# A nanobody against a Pseudomonas antitoxin

The target is an antitoxin from Pseudomonas, possibly a single domain of it. Its binding site lies on helices that mix hydrophobic, polar and charged side chains.

Target sequence: MNSPLFSSVVAYAQQCERQLAEILHLRPNLDRKQVSAWVDEQSHARADSDPLQLLRLINAKVRSGKRLPWE

The binder is a 125-residue nanobody, which starts as: QVQLVESGGGSVQAGGSLRLSCAASGYLFILQPFGWFRQAPGKEREGVAALSLVRASTYYADSVKGRFTVSLDNAKNTVYLQMNSLKPEDTALYYCAAIWLDSGDALRPSSYDYWGQGTQVTVSA

In silico complex, binder last:
């Protein structure tokens, strides 16, 4: 059951959680469900979209003080 | 868009085994922890088993430890509950549930955002 694929899944989940935690730390009033809804929507709209990359994009906007895509 | 669909419930005799499935219609890797819950008539919904990808851990209620196993098939976006050595007191409606990237208490029902419709498990003496 503990294959290399399972280990990479755990690492991916941890990276996603870290991105979200950083986003919410910098913007504590941000609704995490709004973030998840936007990420889910973008993942369906673009074939090359990846949830981790989308979270990194949001994190970059928060760090630079820019508006988020839904603001 | 996130949907959780349970299957695999049914009737079995005490001592038997059953495997429940929960198929997720989203990115399973960000819907965690993933939990199995149950509710018997006249009782409150209780946590049975959970899997946290972020913590790389599984969690079990004391009443099912050693008998139930939660597992993940990430290729199928499906979480399983293998139930062995079933007892009449395991009779309940079983639900799968998930949280969007939260690290709260994995066995507490109030922590969970997404819920399936439930699948009935009946264990006869």
């Amino acid at each position: 059951m503990n294959s290399p694929l399972f280990s990479s899944v755990v690492a991916y989940a941890q990276q996603c959680e870290r991105q979200l935690a950083e986003i919410l730390h910098l913007r504590p009033n941000l609704d995490r469900k709004q973030v998840s809804a936007w990420v889910d929507e973008q993942s369906h709209a673009r074939a090359d979209s990846d949830p981790l990359q989308l979270l990194r994009l949001i994190n970059a906007k928060v760090r630079s003080g820019k508006r988020l895509p839904w603001e | 868009q996130v949907q959780l669909v349970e299957s695999g419930g049914g009737s079995v005799q005490a001592g038997g085994s059953l495997r429940l499935s929960c198929a997720a219609s989203g990115y399973l890797f960000i819907l965690q922890p993933f939990g199995w819950f149950r509710q018997a008539p006249g009782k409150e919904r209780e946590g049975v088993a959970a899997l946290s990808l972020v913590r790389a851990s599984t969690y079990y209620a004391d009443s099912v430890k050693g008998r139930f196993t939660v597992s993940l098939d990430n290729a199928k976006n499906t979480v399983y509950l293998q139930m062995n050595s079933l007892k009449p007191e395991d009779t309940a409606l079983y639900y799968c549930a998930a949280i969007w990237l939260d690290s709260g208490d994995a066995l507490r029902p109030s922590s969970y955002d997404y819920w399936g419709q439930g699948t009935q498990v009946t264990v006869s003496a």

All structures and binding outcomes here come from computation, not experiment. Residues are numbered sequentially along each chain, not by an antibody scheme. Each mutant is made from the incumbent, the best nanobody so far, and compared with it.

## The CDR1 loop and its partners

Problem: What follows from changing tyrosine 27 to phenylalanine and leucine 28 to asparagine, both in CDR1?

Solution: The pair is predicted to boost binding and becomes the incumbent. Leu28 had no lasting contact, whereas Asn28 hydrogen-bonds with the target's Asp40 and Ser43 and rests against His44. Tyr27 lay against the target's Ser43 and Pro51, but Phe27 only grazes the surface. A polar residue plausibly suits this polar patch, though the whole pose shifts and neither mutation is tested alone.

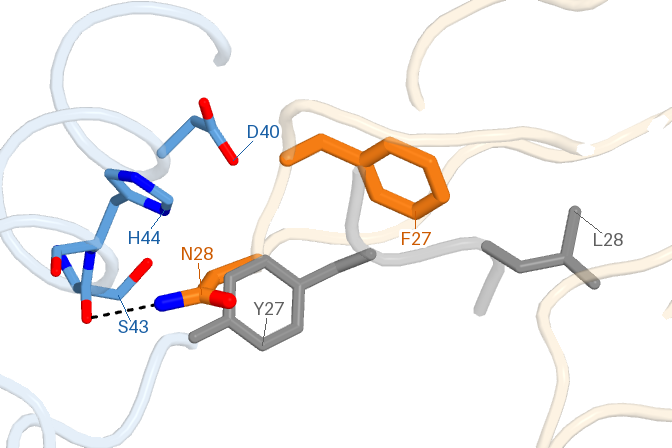
Leucine 28 to asparagine and tyrosine 27 to phenylalanine, with the old binder laid onto the new pose: old side chains gray, new ones orange, and target Asp40, Ser43 and His44 blue. Throughout, dashed lines are the polar contacts of just the one model drawn; the discussion ignores those that don't recur across predictions.

Problem: How does the nanobody fare with phenylalanine 29 to isoleucine, leucine 53 to glutamine and aspartate 102 to serine?

Solution: The mutant is computed to be strongly unfavorable and cannot be placed reliably. In the incumbent, Phe29 nestles among target residues including Cys16, Val39 and Leu55, CDR2's Leu53 covers the target's Phe6 and Val9, and CDR3's Asp102 forms a salt bridge with the target's Arg32. Any of these could be missed.

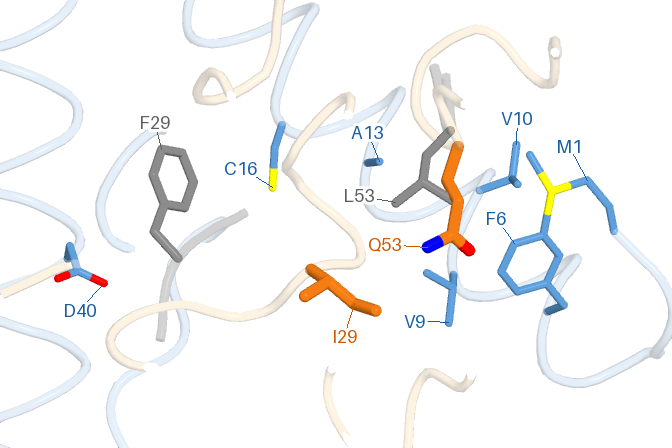
Phenylalanine 29 to isoleucine and leucine 53 to glutamine, overlaid on the earlier pose near target Phe6, Val9 and Cys16.

Problem: What about leucine 53 to arginine, leucine 101 to proline and aspartate 102 to tyrosine?

Solution: These are predicted to diminish binding sharply, leaving no dependable pose. Leu101 normally lies along the target's Cys16, Glu17 and Leu20. Proline may distort that loop, while Arg53 would bring charge to a hydrophobic patch.

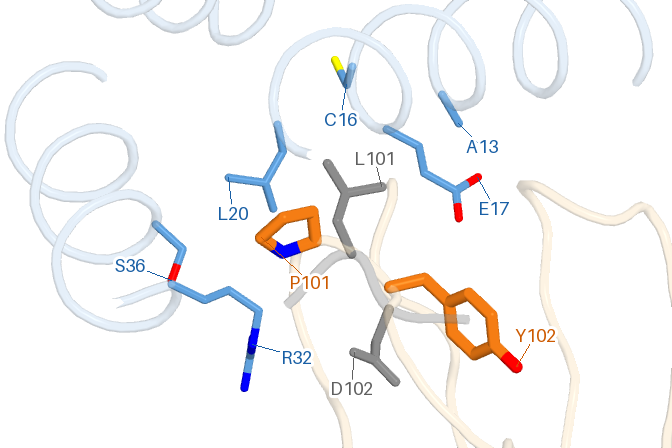
Leucine 101 to proline and aspartate 102 to tyrosine, near target Glu17, Leu20 and Arg32.

Problem: Where do asparagine 28 to aspartate, phenylalanine 29 to leucine and aspartate 102 to phenylalanine lead?

Solution: The computed result is very unfavorable, and the pose is uncertain. Aspartate lacks asparagine's side-chain hydrogen-bond donor and may repel the target's Asp40. The Phe29 ring and the Asp102 salt bridge are also removed.

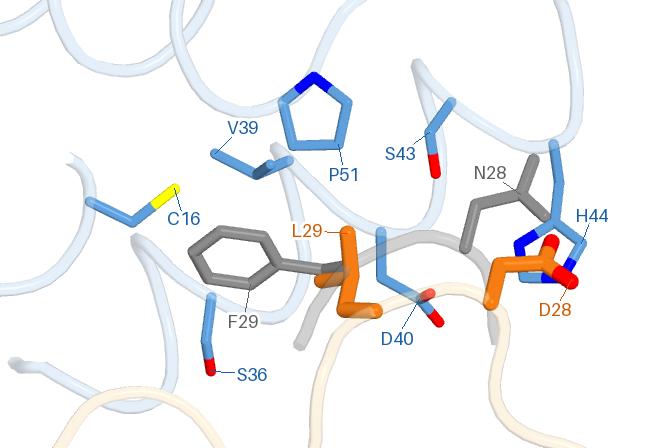
Phenylalanine 29 to leucine and asparagine 28 to aspartate, near target Val39, Asp40 and Ser43.

## CDR3 and the helix bearing Arg32

Problem: What is the effect of tryptophan 100 to phenylalanine with aspartate 102 to glutamate?

Solution: Though conservative, the pair is predicted to diminish binding greatly, with no trustworthy pose. Trp100 rests on the target's Ser36 and Asp40, and glutamate keeps the charge that pairs with Arg32, so the contacts offer no clear explanation.

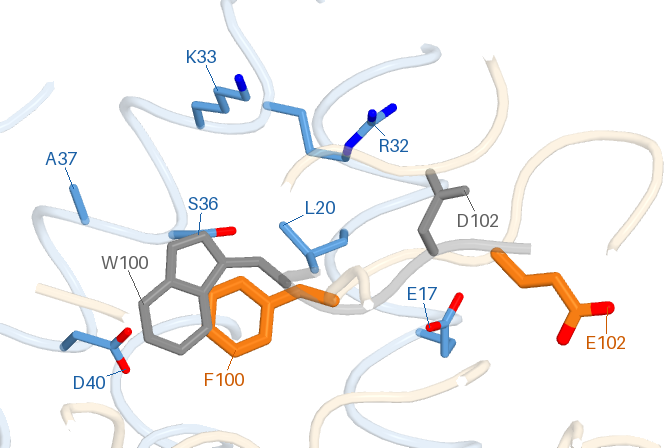
Tryptophan 100 to phenylalanine and aspartate 102 to glutamate, near target Arg32, Ser36 and Asp40.

Problem: Neither Gln32 in the nanobody's CDR1 nor Ile99 in its CDR3 touches the target consistently. What comes of glutamine 32 to tyrosine and isoleucine 99 to alanine?

Solution: The pair is computed to be highly unfavorable, and no settled pose emerges. Lost contacts cannot account for this, but a change in loop shape might.

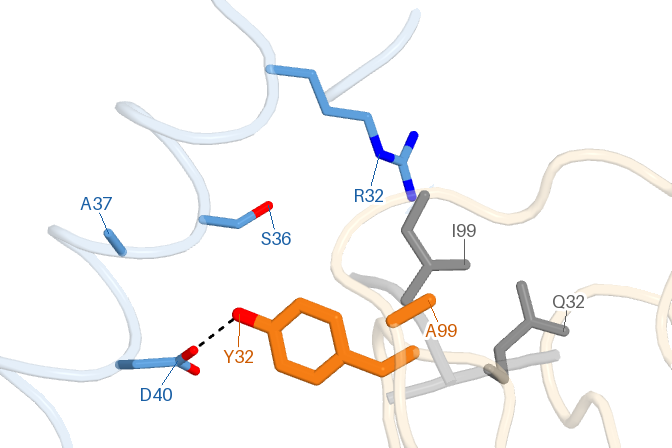
Glutamine 32 to tyrosine and isoleucine 99 to alanine, near target Arg32, Ser36 and Asp40.

## CDR1 and CDR2

Problem: How do phenylalanine 29 to leucine, serine 52 to arginine and isoleucine 99 to leucine perform?

Solution: They are predicted to diminish binding severely, and placement is unreliable. Ser52 only brushes the target's Met1, so Phe29 is the one substantial contact altered. Leucine may fill its space poorly, although the other mutations could contribute.

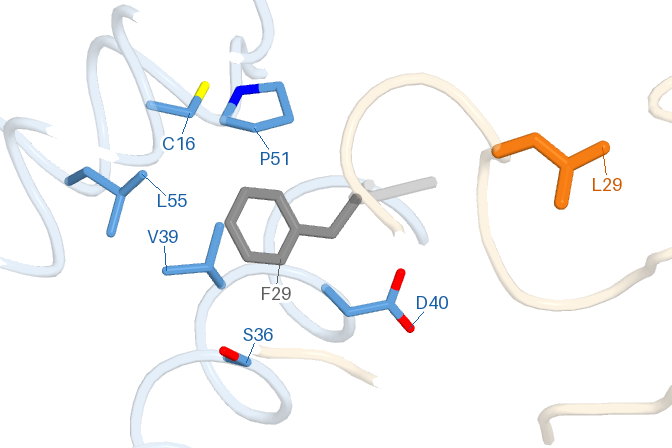
Phenylalanine 29 to leucine, overlaid on the earlier pose among target Cys16, Val39, Pro51 and Leu55.

Problem: What happens with phenylalanine 27 to tyrosine, asparagine 28 to leucine and serine 57 to arginine?

Solution: This mutant is computed to be markedly unfavorable and lacks a credible pose. It restores the starting CDR1, giving up Asn28's polar side chain, and adds bulk and charge where Ser57 skimmed the target's Met1.

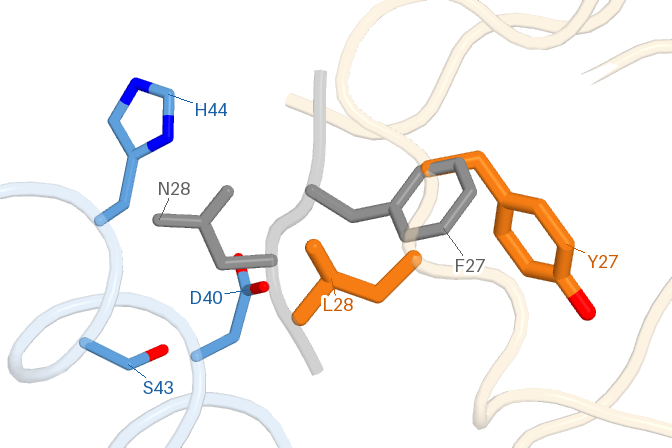
Asparagine 28 to leucine and phenylalanine 27 to tyrosine, overlaid on the earlier pose near target Asp40, Ser43 and His44.

Problem: What results from leucine 53 to phenylalanine, valine 54 to isoleucine and leucine 101 to proline?

Solution: The trio is predicted to diminish binding steeply, with the pose unresolved. Val54 sits against the target's Ala13 and Glu17, with a backbone hydrogen bond to Gln14. Larger CDR2 residues may crowd this helix, or Pro101 may again be responsible.

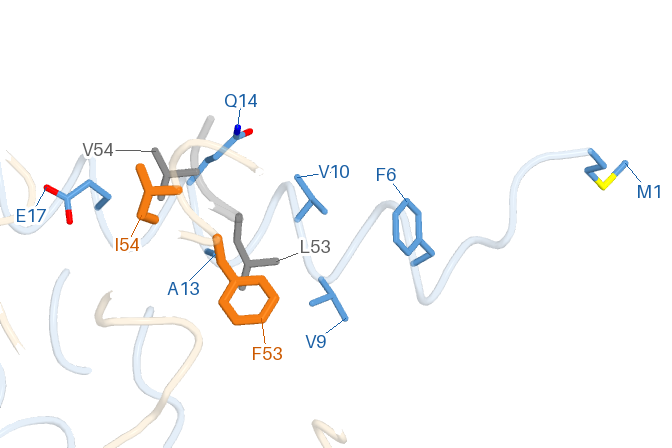
Leucine 53 to phenylalanine and valine 54 to isoleucine, near target Phe6, Val9, Ala13 and Glu17.

Problem: And glycine 26 to asparagine, phenylalanine 27 to glycine and leucine 51 to phenylalanine?

Solution: The computed effect is strongly unfavorable, without a convincing pose. All three original residues have only glancing contact, 26 and 27 near the target's Asp40 and 51 near its Met1, so the cause may lie within the nanobody.

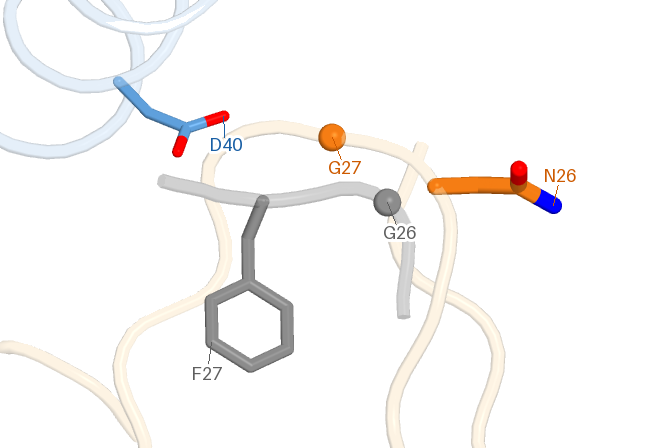
Glycine 26 to asparagine and phenylalanine 27 to glycine, overlaid on the earlier pose near target Asp40.

Problem: What does phenylalanine 27 to tyrosine do alongside isoleucine 99 to alanine?

Solution: Together they are predicted to diminish binding greatly, and the pose is again doubtful. The sparse contacts at both positions do not explain it, but Ala99 has now appeared in two poorly scoring mutants.

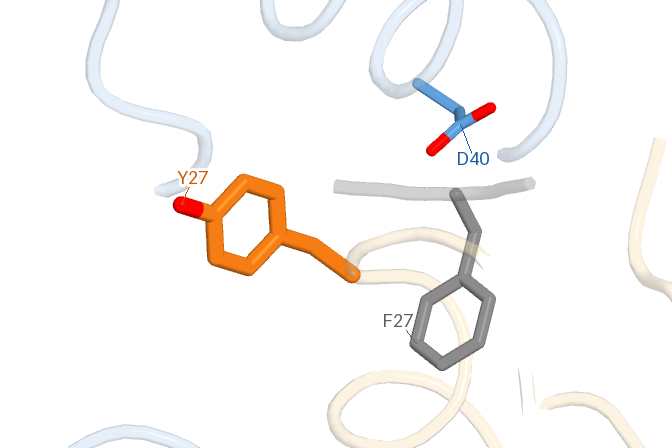
Phenylalanine 27 to tyrosine, overlaid on the earlier pose beside target Asp40.

## The surface around Ser36 and Asp40

Problem: How do tryptophan 100 to serine, leucine 101 to methionine and tyrosine 114 to glutamine fare in CDR3?

Solution: They are computed to be very unfavorable, yielding no reliable pose. Serine probably cannot cover the surface Trp100 occupies, and methionine is more flexible than Leu101. Tyr114 had only slight contact with the target's Lys33.

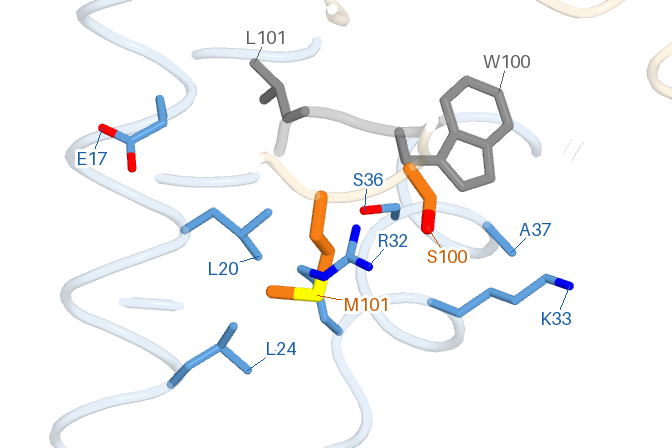
Leucine 101 to methionine and tryptophan 100 to serine, overlaid on the earlier pose near target Glu17, Leu20 and Ser36.

Problem: What if phenylalanine 27 to tyrosine, glutamine 32 to tyrosine and tryptophan 100 to phenylalanine are combined?

Solution: The combination is predicted to boost binding and takes over as the incumbent. In a shifted pose, Tyr27 settles against the target's Asp40 and His44, and Tyr32 gains a hydrogen bond to Asp40. Phe100 leaves Asp40 and lies against the target's Leu20, Arg32 and Ser36, with a backbone hydrogen bond to Arg32. The smaller ring may make room for Tyr32's hydroxyl to reach the carboxylate. Each mutation appeared earlier in an unfavorable mutant, so context matters.

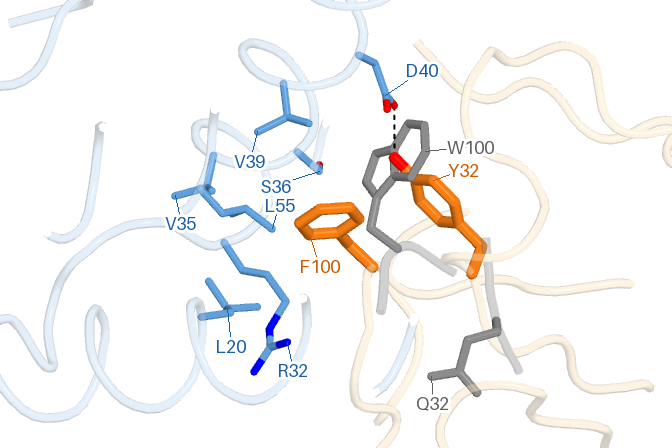
Tryptophan 100 to phenylalanine and glutamine 32 to tyrosine, near target Leu20, Arg32, Ser36 and Asp40.

Problem: What follows from tyrosine 27 to phenylalanine, tyrosine 32 to histidine and phenylalanine 100 to glycine?

Solution: The mutant is computed to be highly unfavorable. The pose moves, yet Phe27 still touches the target's Asp40 and His32 still hydrogen-bonds to it. Gly100 loses all of Phe100's lasting contacts, making the missing ring the likeliest cause.

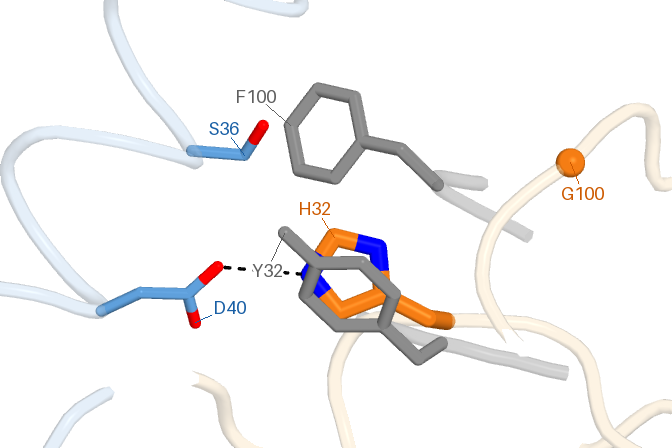
Phenylalanine 100 to glycine and tyrosine 32 to histidine, with the old binder laid onto the new pose near target Ser36 and Asp40.

Problem: The nanobody's Asp102 now sits near the target's like-charged Glu17. What comes of aspartate 102 to arginine, with asparagine 28 to leucine and isoleucine 99 to alanine?

Solution: Binding is predicted to diminish sharply, with no dependable pose. Arginine might complement Glu17, but Leu28 cannot make Asn28's side-chain hydrogen bonds to the target's Asp40 and Ser43. Ala99 also shortens a side chain that now leans on the target's Arg32.

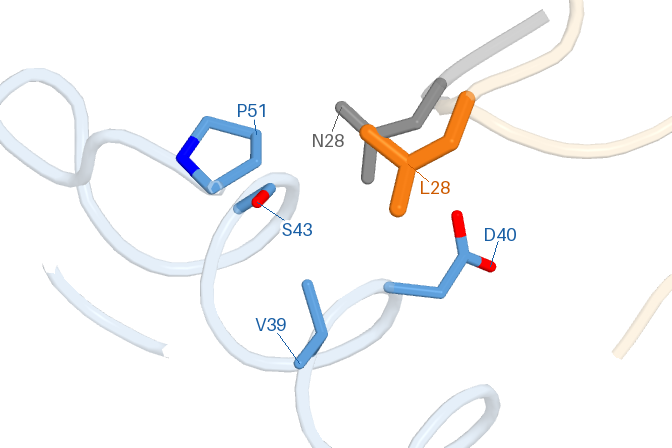
Asparagine 28 to leucine, near target Asp40 and Ser43.

Problem: What about asparagine 28 to threonine, isoleucine 99 to alanine and aspartate 102 to tyrosine?

Solution: This too is computed to be strongly unfavorable, and its placement is uncertain. Threonine is polar but may be too short to bridge the target's Asp40 and Ser43, and Ala99 remains a suspect.

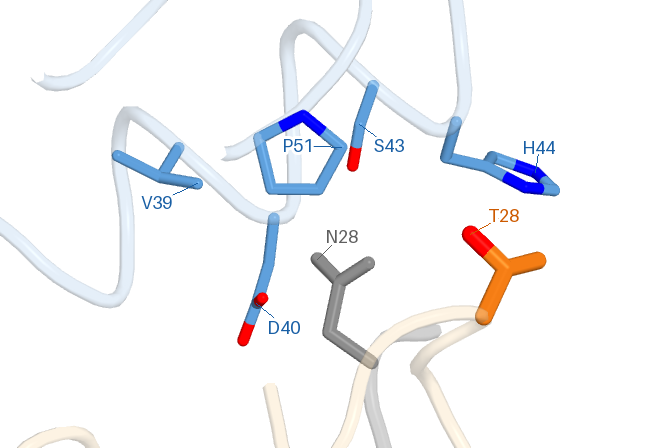
Asparagine 28 to threonine, overlaid on the earlier pose near target Asp40, Ser43 and His44.

## CDR3 beside Glu17 and Leu20

Problem: What is the effect of glycine 26 to leucine, aspartate 102 to leucine and alanine 106 to valine?

Solution: The mutant is predicted to boost binding and becomes the incumbent. Leu102 removes the like-charge pairing, lies against the target's Glu17, Leu20 and Ala21, and takes over from Phe100 the backbone hydrogen bond to Arg32. The nanobody's Arg55 gains a salt bridge with Glu17. Leu26 only grazes the target's Asp40 and Val106 stays clear, so Leu102 is the probable, though not isolated, contributor.

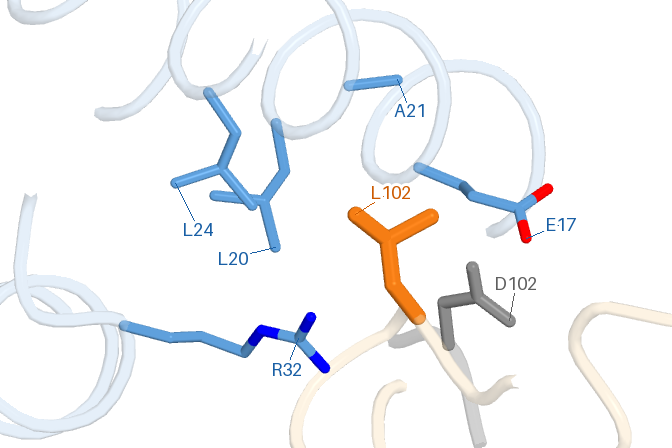
Aspartate 102 to leucine, among target Glu17, Leu20, Ala21, Leu24 and Arg32.

Problem: How do alanine 56 to glycine, isoleucine 99 to alanine and leucine 102 to glutamate perform?

Solution: They are computed to be very unfavorable. Gly56 gives up contact with the target's Val10 and Ala99 with its Arg32, while Glu102 trades hydrophobic packing for a negative charge near Glu17. The nanobody's Asn28 and Tyr32 also lose hydrogen bonds to the target's Asp40.

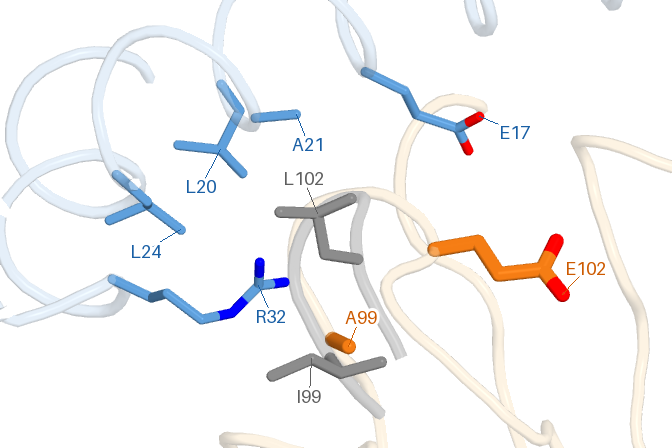
Leucine 102 to glutamate and isoleucine 99 to alanine, near target Glu17, Leu20 and Arg32.

Problem: What happens when leucine 102 to glutamate accompanies aspartate 105 to glycine and serine 110 to glycine?

Solution: These are predicted to diminish binding, though more moderately. Glu102 keeps the backbone hydrogen bond to the target's Arg32 but loses the packing on Glu17, Leu20 and Ala21, which probably explains the decline. Positions 105 and 110 stay off the target, although glycines could loosen the loop.

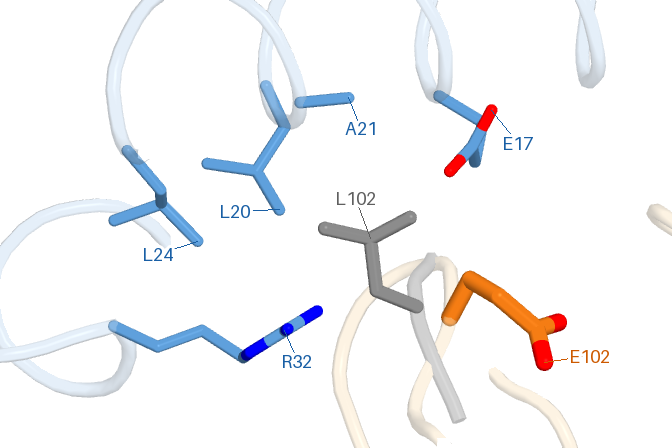
Leucine 102 to glutamate, near target Glu17, Leu20, Ala21 and Arg32.

## The whole interface

The best design is the last incumbent, which differs from the start by Leu26, Asn28, Tyr32, Phe100, Leu102 and Val106. Its interface is modelled with confidence, and it is predicted to bind far better than the starting nanobody.

Final sequence: QVQLVESGGGSVQAGGSLRLSCAASLYNFILYPFGWFRQAPGKEREGVAALSLVRASTYYADSVKGRFTVSLDNAKNTVYLQMNSLKPEDTALYYCAAIFLLSGDVLRPSSYDYWGQGTQVTVSA

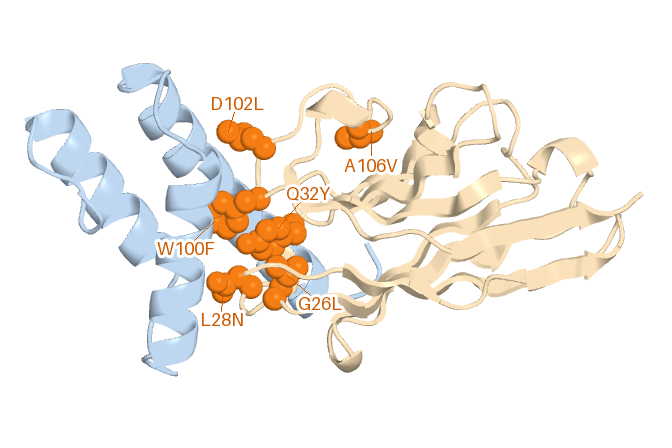
The final complex, with the target pale blue, the binder pale orange and side chains that differ from the start as orange spheres.

The predictions favor a hydrophobic run in CDR3, with Phe100, Leu101 and Leu102 converging on the target's Leu20 and Ile99 resting on its Arg32. The nanobody's Ile30, Leu31, Leu53, Val54 and Ala56 add nonpolar cover along the target helix from Phe6 to Glu17.

Around these, they favor matched polar partners: the nanobody's Asn28 and Tyr32 for the target's Asp40, Tyr27 for His44, Arg55 for Glu17 and Tyr114 for Ser36. They disfavor an acid at nanobody position 102 in the final pose, a tiny residue at 100, alanine at 99, proline at 101 and replacing Asn28. Since mutations always came in groups, each of these preferences is an inference.